Shaping a minibinder against the methyltransferase RumA

The target is RumA from Negativicutes, an enzyme that methylates a uracil in 23S ribosomal RNA. Its sequence here, which may be a single domain, is: MNQEQAEKLYNIALSYADLKGNETVIDAYCGTGTISLYLAQKAKHVIGIEIIPAAIENAEKNHVKNVEFHAADAADYLLQAAKKGKSADIIVLDPIRAGCSEKVIDVISEIKPKKIVYISCNVSTLARDIERLTQKGYTLQKVQPVDMFPETMHVECVALMSKVAP

The starting design is a minibinder of 83 residues: MKRFRIVELINPPDIDDPDAPIYRALIFENPDGTITLYLSKAPRNGDDGPDSDQTTEVFASFEDVDDYLAELGLVRIKIIQVN

The site on the target spans a helix bearing V123 to R132, strands bearing T139 to P145 and V155, and loops bearing R97, A98 and N122. Every structure and outcome described here is computed, and none has been tested by experiment. Each round mutates the best design so far, called the baseline, and is compared with it.

Round 1 makes G46D+G49A in a binder loop, where G46 grazes target R128 and G49 has no lasting contact. After these mutations, the binder is predicted to hold the target more tightly, and the variant becomes the baseline. D46 forms salt bridges with target R128 and R132, although it lies near the like charge of E102. Binder P50 now rests against target R97, A98 and N122. Replacing flexible glycines may settle the loop, but neither mutation can be credited alone.

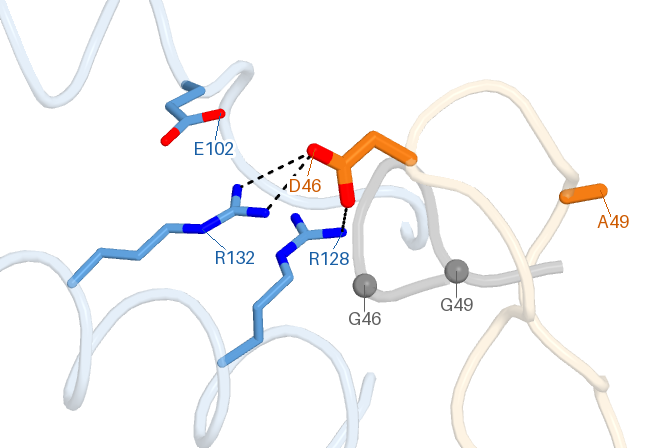
G46D+G49A near target E102, R128 and R132, with old side chains in gray, new ones in orange and target residues in blue. Only one of the repeated predictions is pictured each time, with dashes for its possible hydrogen bonds; the description keeps to bonds found in a majority of the models.

Round 2 tries L26Q+L39Y+Q54D in the binder's strands. L26 lies against target V143, L39 brushes target V123, and Q54 contacts that valine and hydrogen-bonds to its backbone. Given these mutations, the binder is expected to bind far worse. No reliable bound arrangement emerges. The shorter, charged aspartate could not donate a hydrogen bond as glutamine can, though any of the mutations may be responsible.

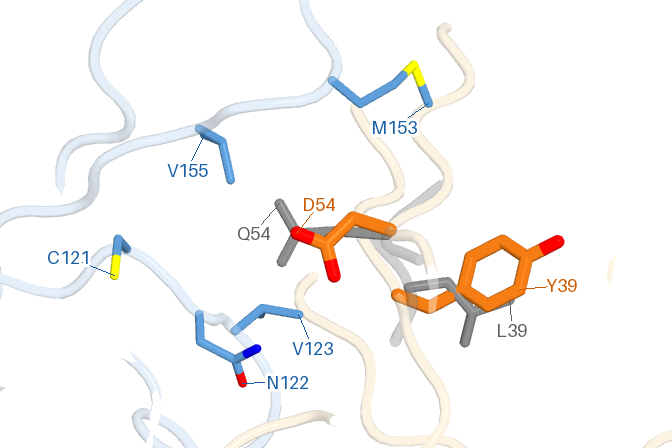
Q54D and L39Y beside target C121, N122, V123, M153 and V155.

Round 3 introduces Y38M+A42M+K78Q, also in strands. Y38 covers target V123, P145 and V155, A42 just reaches target S124, and K78 makes a salt bridge with target E131. As a result of the mutations, predicted affinity falls sharply. The binder's placement becomes uncertain, perhaps because it gives up both an aromatic ring on a nonpolar patch and a charge pair.

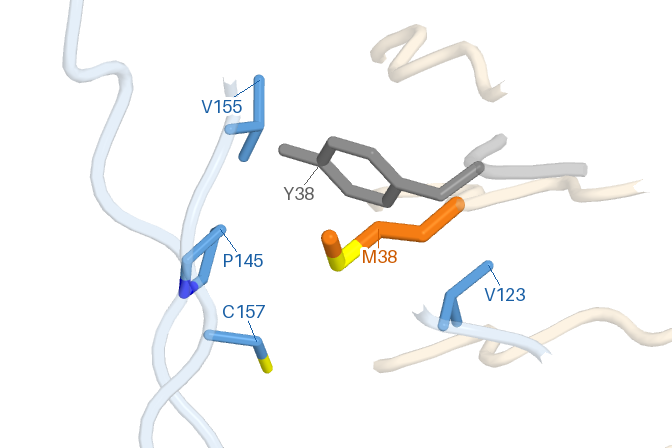
Y38M with target V123, P145, V155 and C157.

Round 4 changes the binder by S40F+D51E. Strand residue S40 lightly touches target N122, V123 and S124, while loop residue D51 skims target N122. What follows for modelled binding is severe impairment. There is no dependable complex to inspect, but phenylalanine may be too large for the space at the start of the target helix. D51E may also contribute.

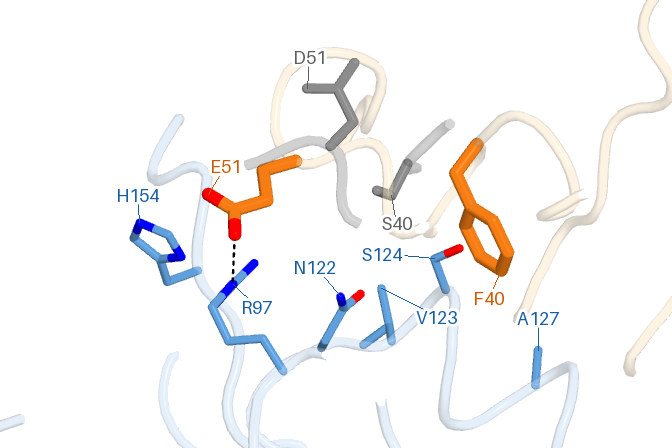
S40F+D51E near target R97, N122, V123 and S124.

Round 5 tests S52A at a loop position in marginal contact with target R97. In predicted binding, the variant is essentially unchanged, and it is not kept. Alanine touches the arginine just as lightly, suggesting that the hydroxyl adds little here.

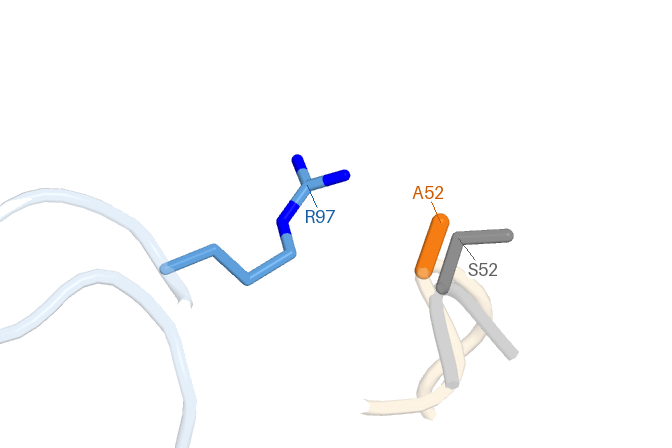
S52A beside target R97.

Round 6 combines F4S+Y38K+A42L. F4, in the first strand, sits on target L140 and V143, Y38 on target V123, P145 and V155, and A42 at the edge of target S124. After these mutations, the binder is expected to hold on far more loosely than the baseline. It cannot be placed with confidence. Putting polar groups where aromatic rings met nonpolar surface is a plausible cause, though the mutations cannot be separated.

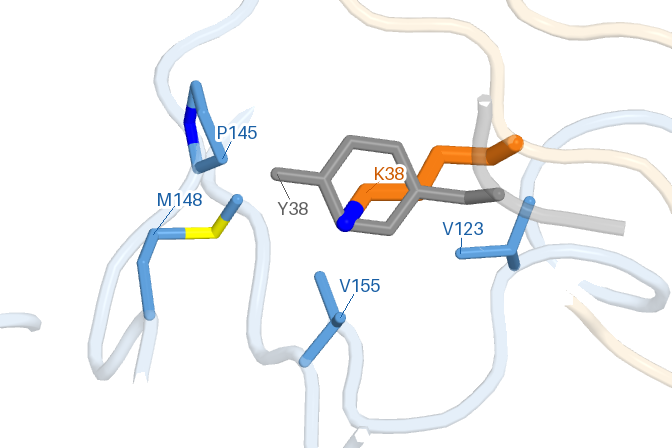
Y38K with target V123, P145, M148 and V155.

Round 7 makes R24S in the second strand. R24 hydrogen-bonds to the side chain and backbone of target S124 and lies along target A127 and R128. Given this mutation, the binder is predicted to bind much worse. Serine reaches only target V123 and S124, and binder P50 loses contact with target N122. With the binder loop as it stands, nothing appears to replace the arginine's contacts.

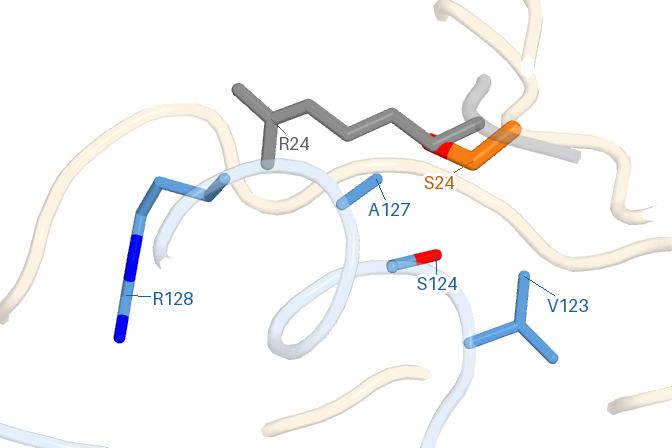
R24S against target V123, S124, A127 and R128.

Round 8 tries I80Y in the fifth strand, where isoleucine meets target A127 and E131. As a result, computed affinity decreases. Tyrosine keeps the contact with target E131 but loses A127, while binder F4 and L26 pick up target K142 and P145, respectively. The long ring probably fits the helix less well than a compact aliphatic group.

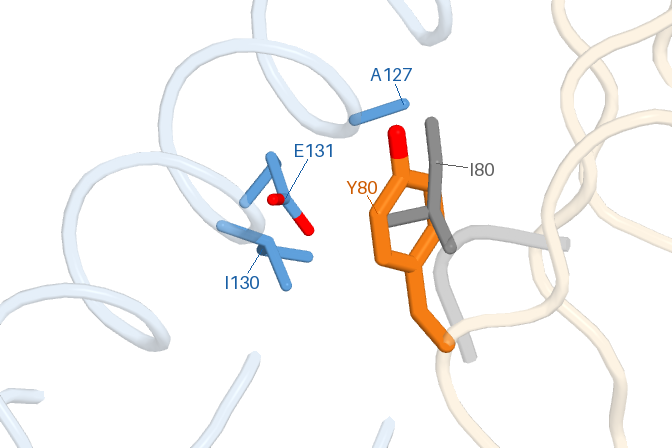
I80Y beside target A127, I130 and E131.

Round 9 changes the binder by D46W, replacing the aspartate that pairs with target R128 and R132 near E102. The predicted result is no net effect on binding, so D46 stays. Tryptophan only grazes target R128. Binder P50 loses target R97 and N122, while binder S40 gains target S124. Relief of charge repulsion may offset the lost salt bridges, or the predicted gain in round 1 may owe more to removing glycines than to charge.

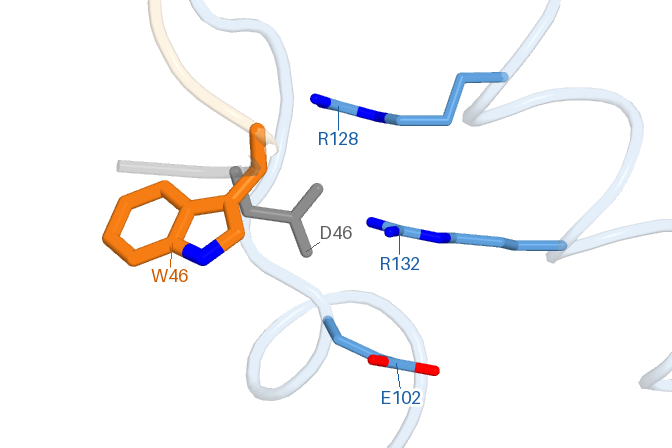
D46W near target E102, R128 and R132.

Round 10 applies K78S+I80E to the fifth strand. K78 pairs with target E131, and I80 contacts target A127 and E131. In predicted binding, the variant is heavily impaired. Its position on the target is unresolved, but removing a positive charge and adding a negative one beside target E131 would plausibly turn attraction into repulsion.

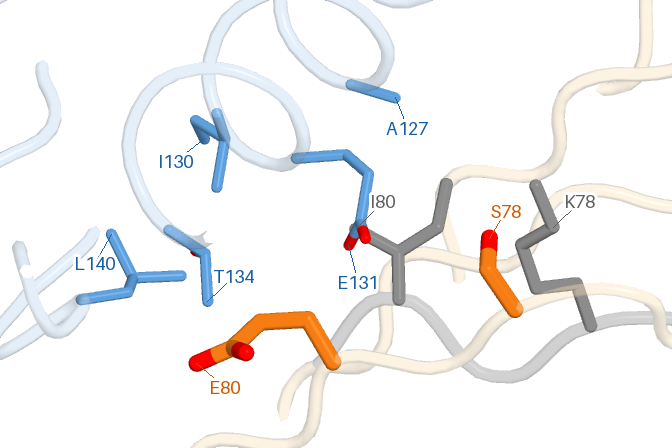
K78S+I80E with target A127, I130, E131, T134 and L140.

Round 11 combines R24S+P50A+S52A. R24 hydrogen-bonds to target S124 and lies along the helix, P50 rests on target R97, A98, N122 and T125, and S52 brushes target R97. After these mutations, the binder is predicted to hold on more tightly, and all three enter the baseline. The backbones of A50 and A52 now hydrogen-bond to target R97. Binder S24 and S40 both contact target V123 and S124, with S40 hydrogen-bonding to the latter, while binder Y38 leaves target V123. Alone, R24S is predicted to be very harmful and S52A neutral, so context matters. Losing the proline may let the loop rearrange in a way that suits a small residue at position 24.

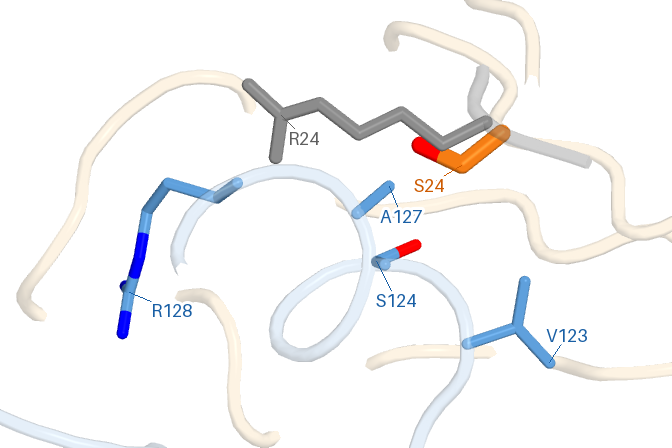
R24S with target V123, S124, A127 and R128.

Round 12 makes Q81K in the fifth strand, where glutamine leans on target L140. Given this mutation, the binder is predicted to bind better, and the variant becomes the baseline. Lysine keeps the contact and adds a hydrogen bond to the backbone of target L140. That bond probably accounts for the computed gain, even though binder I80 slips off target A127.

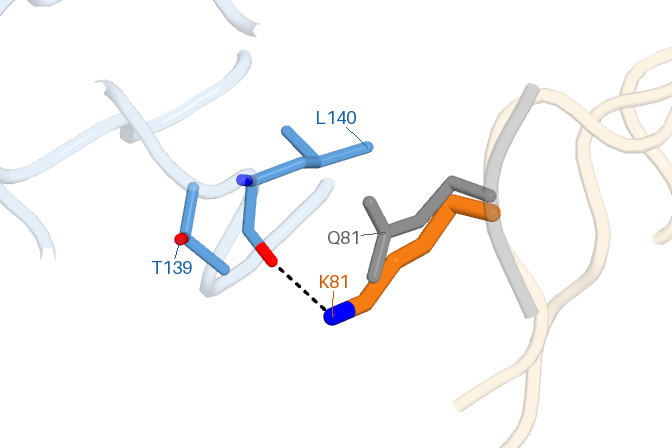
Q81K beside target T139 and L140.

Round 13 introduces K2N+S40Q+K78H. K2, near the binder's N-terminus, hydrogen-bonds to target Q144, S40 does so to target S124, and K78 pairs with target E131. As a result of the mutations, modelled affinity drops steeply. N2 scarcely reaches its partner, and H78 makes a hydrogen bond in place of the salt bridge. Q40 bonds to the backbone of target V123 and S124, but binder A50 loses its bond to target R97. The loss may reflect the missing lysines, a loop displaced by glutamine, or both.

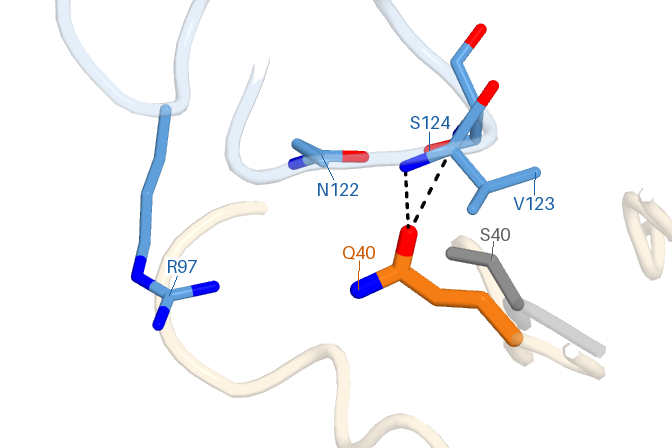
S40Q near target R97, N122, V123 and S124.

Round 14 changes the binder by I6L+L72Q. I6, in the first strand, touches target A127, while L72, in the binder's helix, has no regular target contact. No net effect on binding is predicted, and the baseline stands. L6 adds target I130 and binder I80 regains target A127, but binder F28 loses target V143. Q72 stays out of contact. The small shifts in packing seem to cancel.

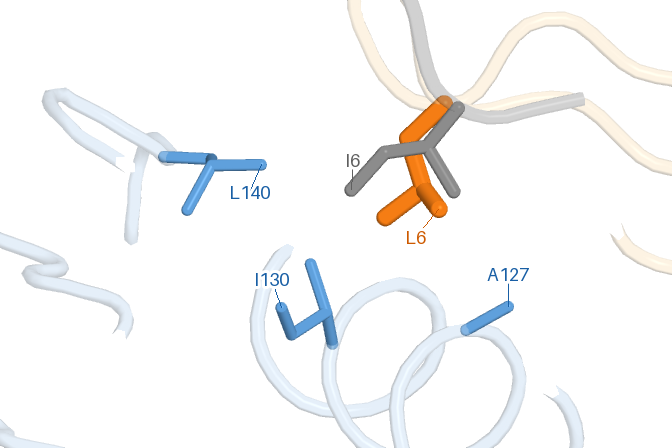
I6L with target A127, I130 and L140.

Round 15 tries I6F+K81M. I6 meets target A127, and K81 bonds to the backbone of target L140. In computed binding, the variant is greatly impaired. F6 spreads over target V123, L126, A127 and I130, and M81 touches target L140 and Q141 without the hydrogen bond. Binder F4 loses target K142, and binder F28 loses target V143. The added ring may gain its contacts at the expense of its neighbours, and the missing bond may add to the cost.

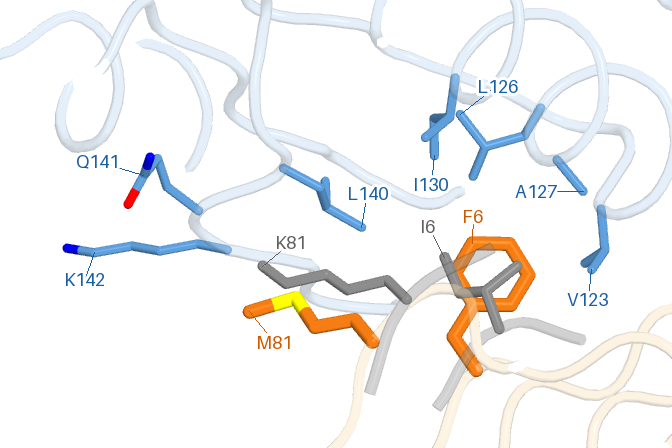
I6F+K81M among target V123, L126, A127, I130, L140 and Q141.

Round 16 makes S24F+K81E. S24 sits against target V123 and S124, and K81 donates its hydrogen bond to target L140. After these mutations, the binder is expected to hold on much more loosely. No trustworthy bound structure results. A rigid ring may crowd the helix, and glutamate cannot donate a hydrogen bond to a backbone carbonyl.

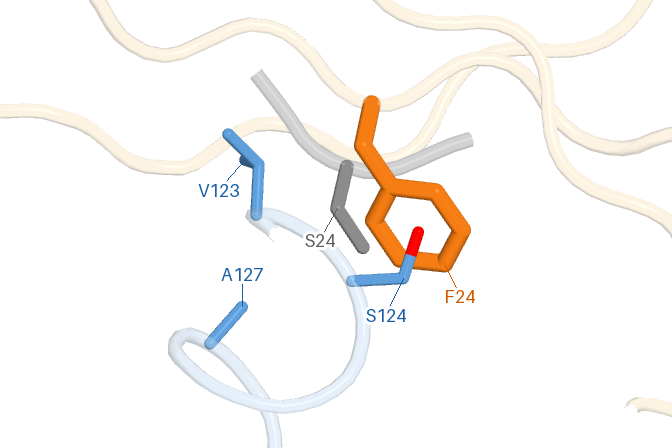
S24F beside target V123, S124 and A127.

Round 17 tests I10L, at a first-strand position with no persistent target contact. Given this mutation, the binder is expected to bind no differently, and I10 is retained. Leucine also stays clear of the target, which probably explains the result, although binder S40 loses some contact with target S124.

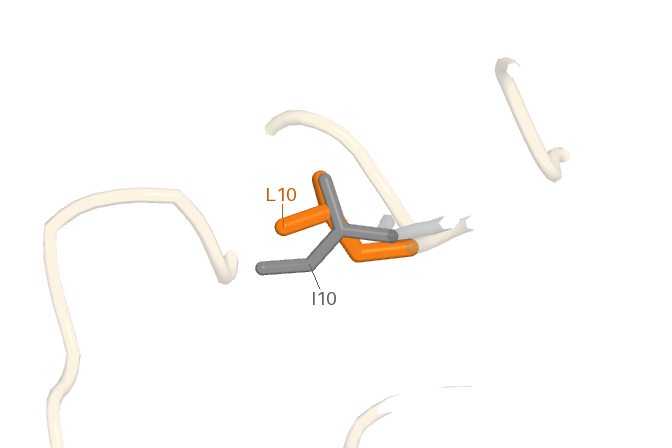
I10L in the binder, with no target residue near enough to be drawn.

Round 18 applies S40T+K81F. S40 contacts target V123 and hydrogen-bonds to S124, while K81 bonds to the backbone of target L140. As a result of the mutations, predicted affinity decreases. T40 still touches target V123 and F81 still touches target L140, but neither keeps its hydrogen bond, and binder Q54 no longer packs against the valine. The lost bonds are a likely cause, in unknown proportion.

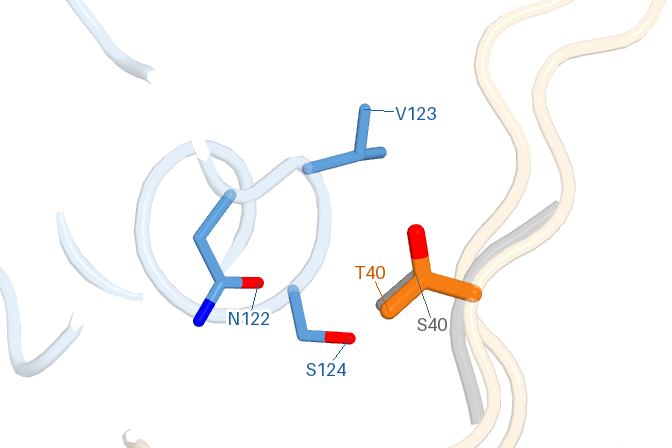
S40T near target N122, V123 and S124.

The best design is the baseline from round 12, carrying R24S+G46D+G49A+P50A+S52A+Q81K. It is predicted to bind far better than the starting design, and its interface is modelled with confidence. Its sequence is: MKRFRIVELINPPDIDDPDAPIYSALIFENPDGTITLYLSKAPRNDDDAADADQTTEVFASFEDVDDYLAELGLVRIKIIKVN

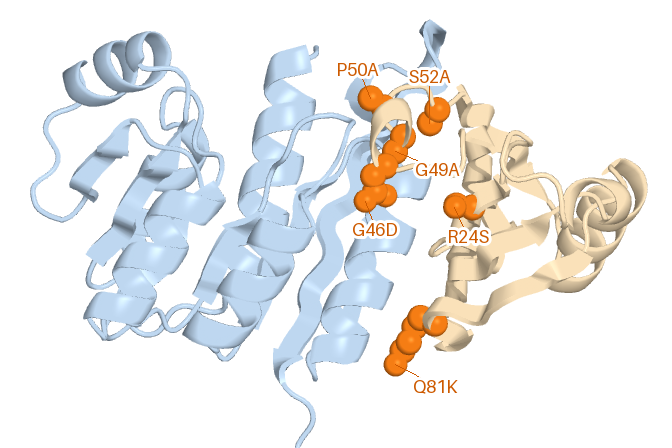
The whole final complex, with the target in pale blue, the binder in pale orange and side chains that differ from the start as orange spheres.

The predictions favor a binder that covers the target's strands with aromatic and aliphatic side chains. Binder F4, L26, F28 and Y38 do this over target L140, V143, P145 and V155, while moderately sized aliphatic residues at binder positions 6 and 80 meet the target helix. Around this core, binder K2 bonds to target Q144, K78 pairs with target E131, and Q54 and K81 bond to the backbone of target V123 and L140. Several of these positions are tested only in combination, so their individual importance is inferred.

In the binder loop, the predictions favor alanines at 49, 50 and 52, whose backbones bond to target N122 and R97, together with serines at strand positions 24 and 40. Position 46 accepts either aspartate or tryptophan. The predictions argue against shortening R24 without the accompanying loop mutations, and against tyrosine at 80. With the less direct evidence of combined mutations, they also disfavor rings at 6 and 24, side chains larger than serine at 40, polar replacements in the nonpolar core, acids facing target E131, and removal of the interface lysines.